The target is the small subunit of an actinomycete 3-phenylpropionate/cinnamic acid dioxygenase: MPLSTADRLAIHELISLHGHLADDRRHDDLAELLTEDAAYDVSDFGLGTVRGLPALTDLFRTAPGDQPRGHHVTNVIVTEEPGLDDVARVRSKGIAVMADGRADTVGYDDEVVRTPAGWRIRRRKVVARS

The starting binder is a nanobody: QVQLQESGGGLVQAGGSLRLSCAASERSSSIKTVGWFRQAPGREREFLAQIRLSDGKGYYAESVKDRTTISRDNAKNTVYLEMNNLNADDTGIYFCAASKAGIVIFRAQYDYWGQGTQVTVSS

Predicted structure:
């Protein structure tokens, strides 16, 4: 069955939630964004794949030094997974804005899944610009 | 104010190696990461590697991981980039950069940049 309009809107809001959680330093609330077993592939940056909410929470909570002023996710394209009603692919761009106005961008390649609590990211690859 | 200076660029034959140096003008406890980038003509700067200064652990872009080493010499306040098996696609300006963040994903998190050093790979 195709994704409903409500599903697509919920997925867009899920993707936007990333920036709010990051900017508000809500590291203990990652379950609103990610599944318990989520995989966060940062291998393009030499960091490998971080698996599971405990490890991801630790990574974001203990990242030392200056962080971006704002995290924004844009250019969201939701694609249905053939034959699967509870899975979708999402391509988007992450934009970091620094306090002094400098900005940079990465890509996100996501797999999102329907859970009893709503849509969640199960896999995310952070794609370096090339 | 921290200033970074790259050296070691120049003309290199295909199949050869480069060793670049990034010297900092002063030691700063707020600098936690040094990275290396390159910029081919007409392209954006490309991340190559970063090193965490606290323990010297290196992290590498997947595309260059097998032939690249980033290292440091604390006594000289210098970070090095070594890259082997060069080809024409490695031609470009190589930049070092320093960040106050401990692990860096966004290029904009690098606060200080060197002037760059040209590397040209010939056949």
């Amino acid at each position: 069955m195709p994704l409903s309009t409500a599903d697509r809107l919920a997925i867009h809001e899920l993707i936007s939630l990333h920036g709010h959680l990051a900017d508000d330093r809500r590291h203990d609330d990652l379950a609103e964004l990610l599944t318990e077993d989520a995989a966060y592939d940062v291998s393009d940056f030499g960091l490998g794949t971080v698996r599971g909410l405990p490890a991801l929470t630790d990574l974001f909570r203990t990242a030392p030094g200056d962080q971006p002023r704002g995290h924004h996710v844009t250019n969201v394209i939701v694609t249905e997974e053939p034959g699967l009603d509870d899975v979708a692919r999402v391509r988007s761009k992450g934009i970091a804005v620094m306090a002094d106005g400098r900005a940079d961008t990465v890509g996100y390649d996501d797999e999102v899944v329907r859970t009893p609590a709503g849509w969640r990211i199960r896999r995310r690859k952070v794609v370096a610009r090339s | 104010q921290v200033q970074l200076q790259e050296s070691g660029g120049g003309l290199v034959q295909a199949g050869g190696s480069l060793r670049l140096s990034c010297a900092a003008s002063e030691r700063s406890s707020s600098i936690k990461t040094v990275g290396w980038f390159r910029q081919a003509p007409g392209r954006e700067r490309e991340f190559l590697a970063q090193i965490r200064l606290s323990d010297g652990k290196g992290y590498y872009a997947e595309s260059v991981k097998d032939r690249t080493t980033i290292s440091r010499d604390n006594a000289k306040n210098t970070v090095y980039l070594e890259m082997n098996n060069l080809n024409a696609d490695d031609t470009g300006i190589y930049f070092c950069a320093a960040s106050k963040a401990g692990i860096v994903i966004f290029r904009a998190q690098y606060d200080y940049w060197g002037q760059g050093t040209q590397v040209t790979v010939s056949s």

The site combines target strands carrying Ala96, Met98 and Arg102 to Val106 with loops around Phe45, Pro64 and Arg129. The nanobody's CDR3 lies across the strands and reaches the loops, while CDR2 and nearby framework meet target Phe45 to Leu47. Numbering is sequential along each chain, with no antibody scheme. All structures and binding effects here are inferred by computation, not measured. Each mutant is compared with the parent, the best design up to that point.

## Mutant 1: p.Val104Ile/p.Ala108Leu

In CDR3, Val104 has no lasting target contact, while Ala108 nestles against target Met98 and Arg102 to Asp104, making backbone hydrogen bonds. In simulations of the complex, this mutant is predicted to bind far less favorably than the parent. No reliable pose emerges. Leucine may overcrowd alanine's snug site, but the two changes cannot be separated.

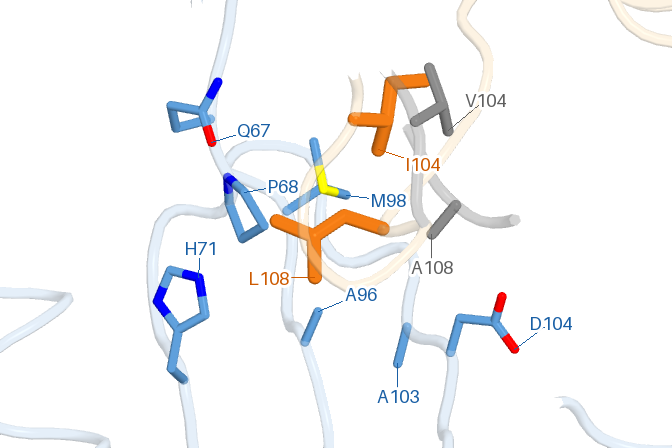
The p.Val104Ile/p.Ala108Leu changes laid onto the parent's pose, with old side chains gray, new ones orange and target residues, including Pro68, Met98 and Asp104, blue. Throughout, dashed lines are the polar contacts of just the one model drawn; the description keeps to bonds found in a majority of the models.

## Mutant 2: p.Phe106Val

Phe106 in CDR3 rests on the target's Ala96, Asp104 and Val106. Versus the parent, the mutant is predicted to be much the weaker binder. It cannot be placed with confidence. Perhaps valine, which branches right beside the backbone, fits these strands poorly and replaces little of the ring's contact.

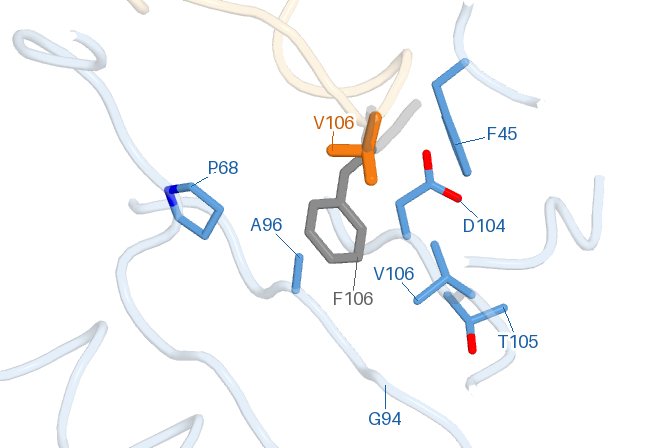
The p.Phe106Val change beside target Ala96, Asp104 and Val106.

## Mutant 3: p.Tyr59Arg/p.Phe106Met

CDR2's Tyr59 covers target Gly46 and Leu47, and binder Phe106 lies on the strands. The prediction is a far worse binder, with no dependable pose. Both rings give way to flexible chains, one of them charged, and either change could be responsible.

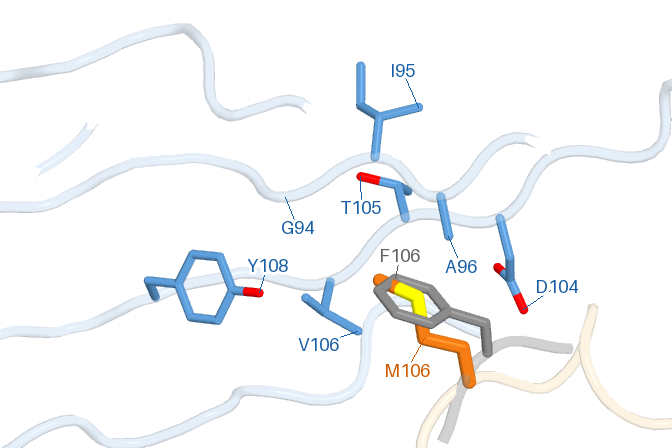
The p.Phe106Met change with target Ala96, Asp104 and Val106.

## Mutant 4: p.Gly102Phe

Gly102 in CDR3 only grazes target Pro64. In the modelled complex, the mutant binds less favorably than the parent. Its placement is uncertain, but the loop may need glycine's small size or backbone freedom here.

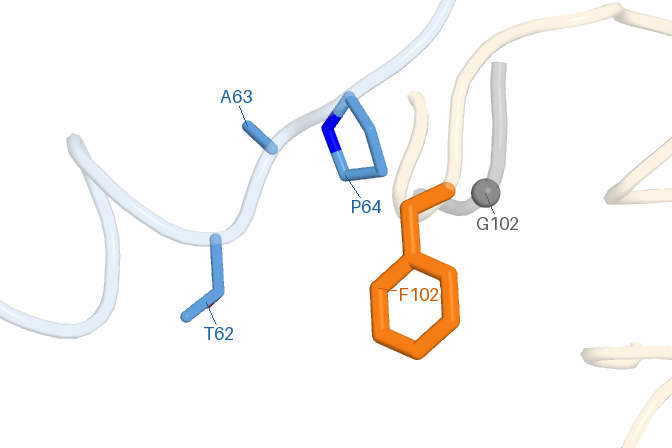
The p.Gly102Phe change near target Thr62, Ala63 and Pro64.

## Mutant 5: p.Val104Phe

Binder Val104, which makes no consistent target contact, now changes alone. The mutant is expected to bind much more weakly than the parent and finds no convincing pose. Contacts don't explain this; the valine may help shape CDR3.

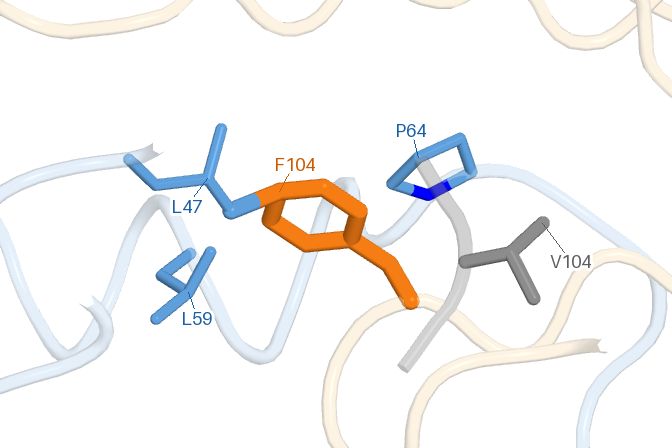
The p.Val104Phe change with target Leu47, Leu59 and Pro64.

## Mutant 6: p.Ile103Gly

Ile103 in CDR3 leans on target Leu47. The computed result is a far worse binder that cannot be reliably positioned. Glycine probably costs both hydrophobic contact and loop stiffness. The starting design is still the parent.

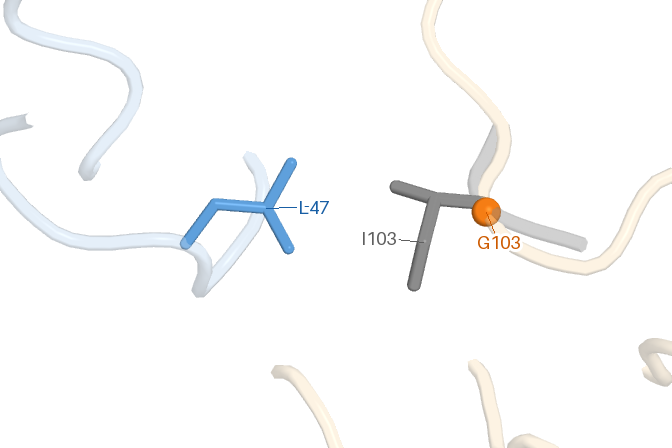
The p.Ile103Gly change laid onto the parent's pose beside target Leu47.

## Mutant 7: p.Lys32Tyr

Lys32 in CDR1 just brushes target Pro64 and Gly65. The mutant is predicted to bind more favorably than the parent and takes its place. Tyr32 settles against both residues, plausibly because proline and glycine offer a good surface for a flat ring. Binder Ile103 also shifts from target Leu47 to Leu59 and Ala63.

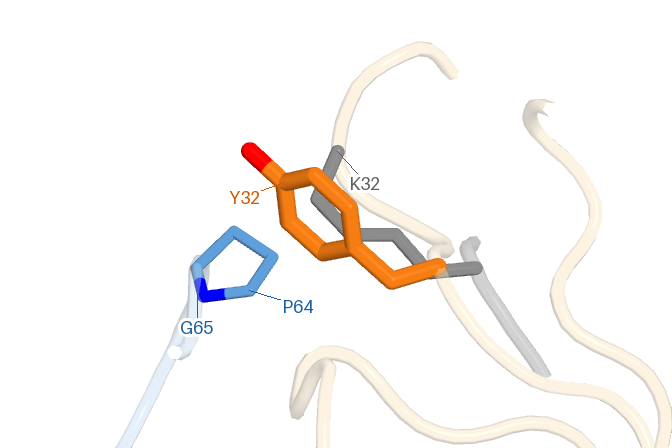
The p.Lys32Tyr change beside target Pro64 and Gly65.

## Mutant 8: p.Tyr32Asp

This replaces the new CDR1 ring on target Pro64 and Gly65 with a short acid. Versus the parent, it is the weaker binder in the prediction. Asp32 keeps no stable contact, and binder Lys100 and Gly102 lose their backbone hydrogen bonds to target Asp66 and Pro64. The ring may therefore help hold this target loop against CDR3.

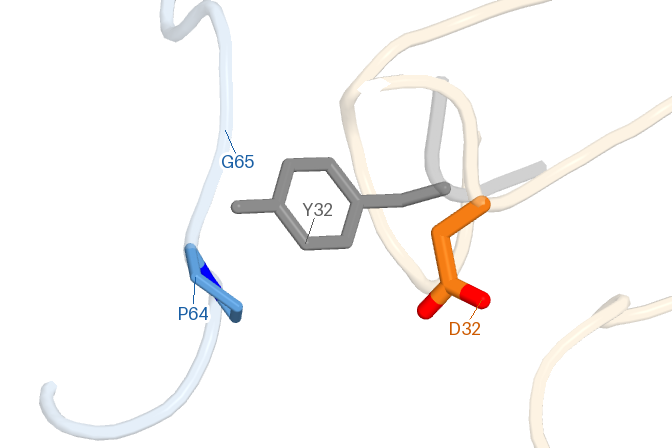
The p.Tyr32Asp change beside target Pro64 and Gly65.

## Mutant 9: p.Gln109Glu

Gln109 in CDR3 sits against target Pro68 and Met98. Glutamate gives a worse predicted binder. Those contacts survive, though the salt bridge from framework Glu44 to target Arg129 disappears. Since the shape hardly differs, the likely cost is a negative charge on a nonpolar patch near target Asp66.

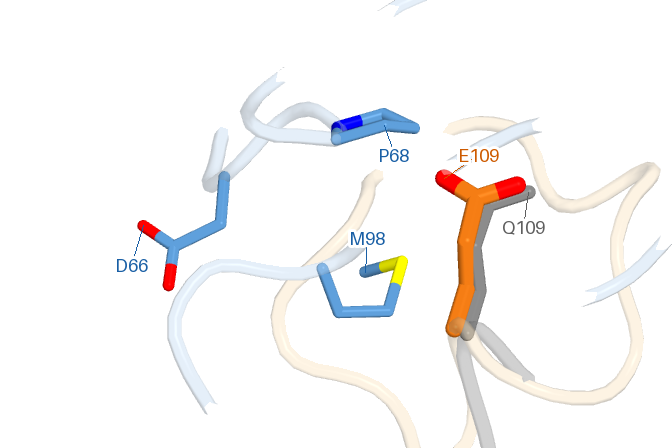
The p.Gln109Glu change with target Asp66, Pro68 and Met98.

## Mutant 10: p.Gly102Arg

In this parent, binder Gly102 shares a backbone hydrogen bond with target Pro64. The mutant is computed to bind far less favorably and has no trustworthy pose. As with phenylalanine, a large side chain probably prevents the backbones from approaching closely.

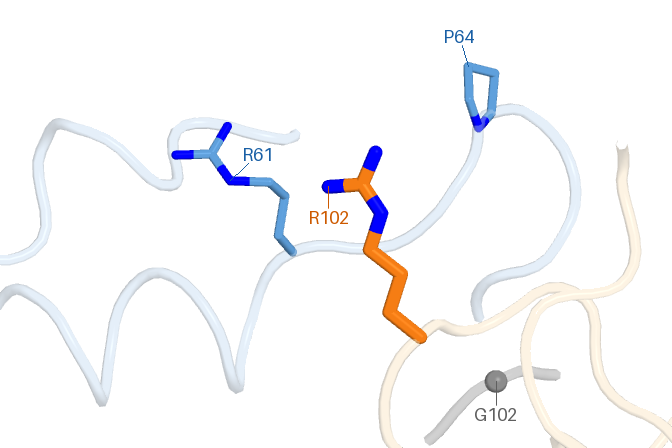
The p.Gly102Arg change near target Arg61 and Pro64.

## Mutant 11: p.Tyr59Lys/p.Arg107Leu

Binder Tyr59 covers target Gly46 and Leu47. CDR3's Arg107 hydrogen-bonds through its backbone to target Asp104 and lies near the similarly charged target Arg129. Against the parent, the mutant is predicted to be far weaker. No clear pose results, so any relief of repulsion seems outweighed, though neither change can be singled out.

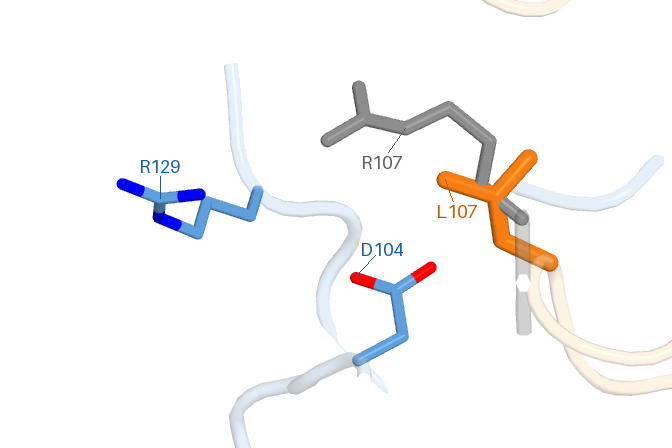
The p.Arg107Leu change laid onto the parent's pose with target Asp104 and Arg129.

## Mutant 12: p.Phe106Gly

This removes the binder ring lying on target Ala96 and Asp104 to Val106. The predicted outcome is a worse binder. Gly106 only skims target Phe45 and Asp104, presumably leaving the strand surface uncovered. Binder Glu44 also loses its salt bridge to target Arg129.

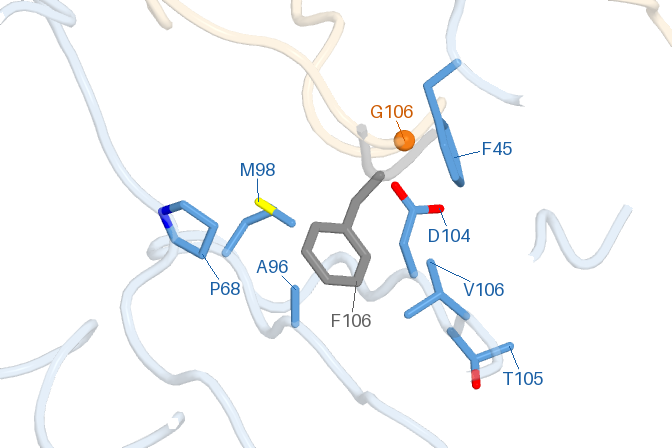
The p.Phe106Gly change with target Phe45, Ala96, Asp104 and Val106.

## Mutant 13: p.Tyr59Phe

The CDR2 ring over target Gly46 and Leu47 loses only its hydroxyl. In the modelled complex, the mutant is predicted to bind more favorably, so it becomes the parent. Phe59 keeps both contacts, which leaves the gain unexplained, although a less polar ring may be easier to bury. The salt bridge from binder Glu44 to target Arg129 goes here too, suggesting it is dispensable.

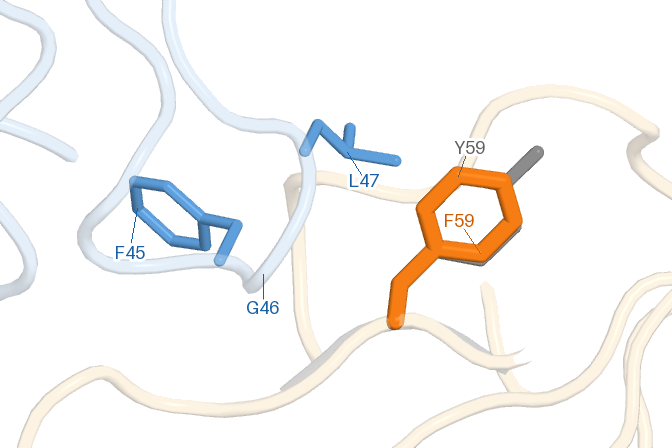
The p.Tyr59Phe change beside target Phe45, Gly46 and Leu47.

## Mutant 14: p.Tyr32Arg

Binder Tyr32 lies against target Pro64 and Gly65. Versus the parent, the arginine mutant is expected to be weaker. Arg32 touches the same pair, but binder Ile103 slips from target Leu59 and Ala63 back to Leu47, and binder Phe106 picks up target Pro68. A flexible, charged chain seems to support the neighboring loops less well than a ring.

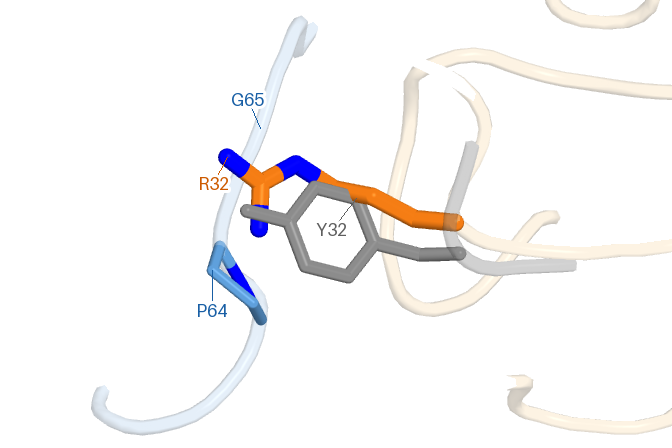
The p.Tyr32Arg change beside target Pro64 and Gly65.

## Mutant 15: p.Phe59Leu

Binder Phe59 spans target Gly46 and Leu47. The prediction for leucine is a far worse binder. It reaches only Gly46, and CDR2's Gln50 loses its hydrogen bond to the backbone of target Phe45. Hydrophobicity alone apparently cannot replace the ring's reach and flatness.

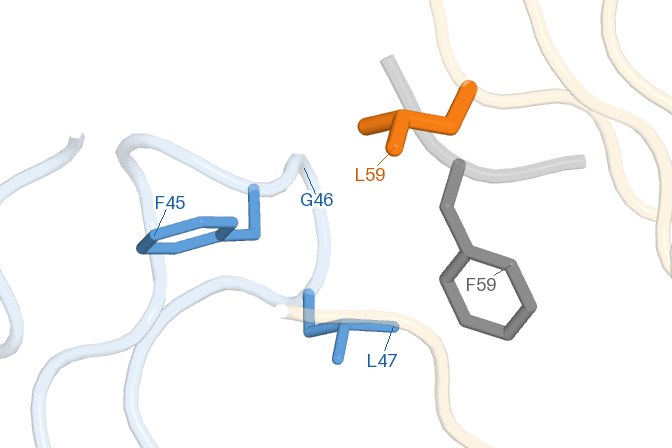
The p.Phe59Leu change beside target Phe45, Gly46 and Leu47.

## Mutant 16: p.Phe106Asn

A small amide replaces the CDR3 ring on target Ala96 and Asp104 to Val106. This mutant is predicted to bind far more favorably than the parent and is carried forward. Asn106 still touches target Ala96, Asp104 and Val106, and adds a hydrogen bond to the Asp104 backbone. That bond, which the phenylalanine, valine and glycine versions cannot supply from a side chain, is a likely source of the gain.

Nearby, binder Arg107 and Ala108 give up their backbone bonds to target Asp104, and Arg107 rests against it instead. Binder Lys100 gains a salt bridge to target Asp66, and binder Ile105 reaches target Val42.

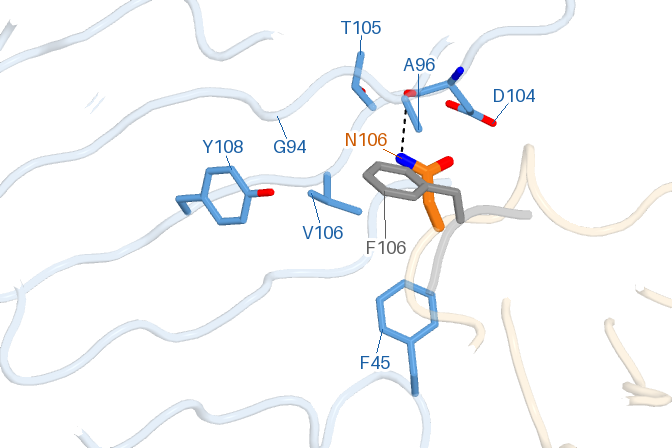
The p.Phe106Asn change with target Ala96, Asp104 and Val106.

## Mutant 17: p.Phe59Ser

Here the binder ring on target Gly46 and Leu47 becomes a small polar residue. Compared with the parent, the mutant is computed to be weaker. Ser59 touches Gly46 and hydrogen-bonds to its backbone, which apparently does not repay the loss of Leu47. Binder Arg107 also stops packing against target Asp104.

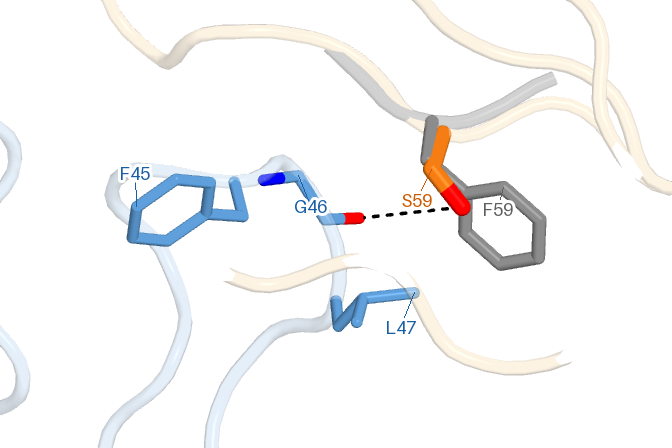
The p.Phe59Ser change beside target Phe45, Gly46 and Leu47.

## Mutant 18: p.Ile103Val/p.Arg107Trp

Binder Ile103 contacts target Leu59 and Ala63, while binder Arg107 lies against target Asp104 in a salt bridge. Together the changes give a better predicted binder, and both are kept. Val103 retains the same partners. Trp107 trades the salt bridge for contact with target Phe45 and Ala128 and a hydrogen bond to the backbone of target Arg129. These new contacts may drive the gain, but neither change is tested alone.

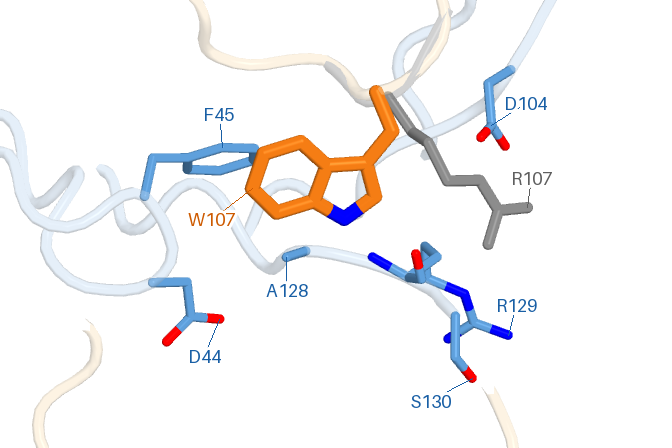
The p.Arg107Trp change with target Phe45, Asp104, Ala128 and Arg129.

## The resulting design and what the target favors

The best design overall is mutant 18: QVQLQESGGGLVQAGGSLRLSCAASERSSSIYTVGWFRQAPGREREFLAQIRLSDGKGFYAESVKDRTTISRDNAKNTVYLEMNNLNADDTGIYFCAASKAGVVINWAQYDYWGQGTQVTVSS

It carries p.Lys32Tyr/p.Tyr59Phe/p.Ile103Val/p.Phe106Asn/p.Arg107Trp and is predicted to bind far better than the starting nanobody, with a confidently modelled interface.

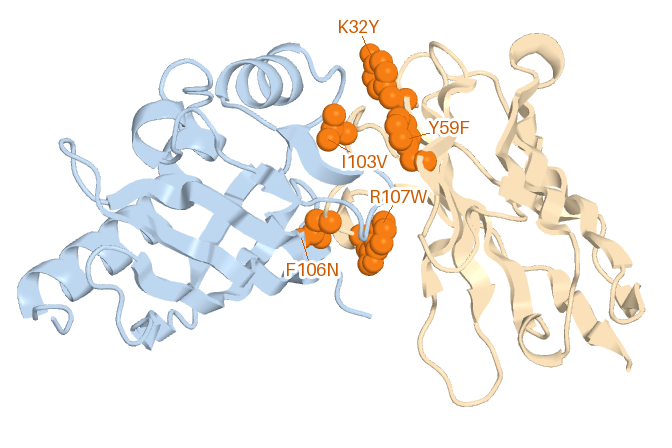
The whole final complex, with the target pale blue, the binder pale orange and side chains that differ from the start as orange spheres.

The predictions favor aromatic rings on the target's glycine-containing loops: binder Tyr32 on target Pro64 and Gly65, and binder Phe59 on target Gly46 and Leu47. On the strands, they favor asparagine at binder position 106, which both packs and bonds to the target backbone. Aliphatic residues at binder 103 and 105 cover target Val42, Phe45, Leu59, Phe60 and Ala63, and tryptophan suits binder 107, at least alongside Val103.

The best model also keeps binder Ala108 and a neutral Gln109 against target Met98. It pairs binder Lys100 with target Asp66 and binder Asp111 with target Arg102, although no mutant alters either of those charges.

The predictions argue against bulk at binder 102, phenylalanine at 104, glycine at 103, valine or glycine at 106, charge at 32, an acid at 109 and loss of the ring at 59. Enlarging binder Ala108 also looks risky, though that evidence comes only from a double change.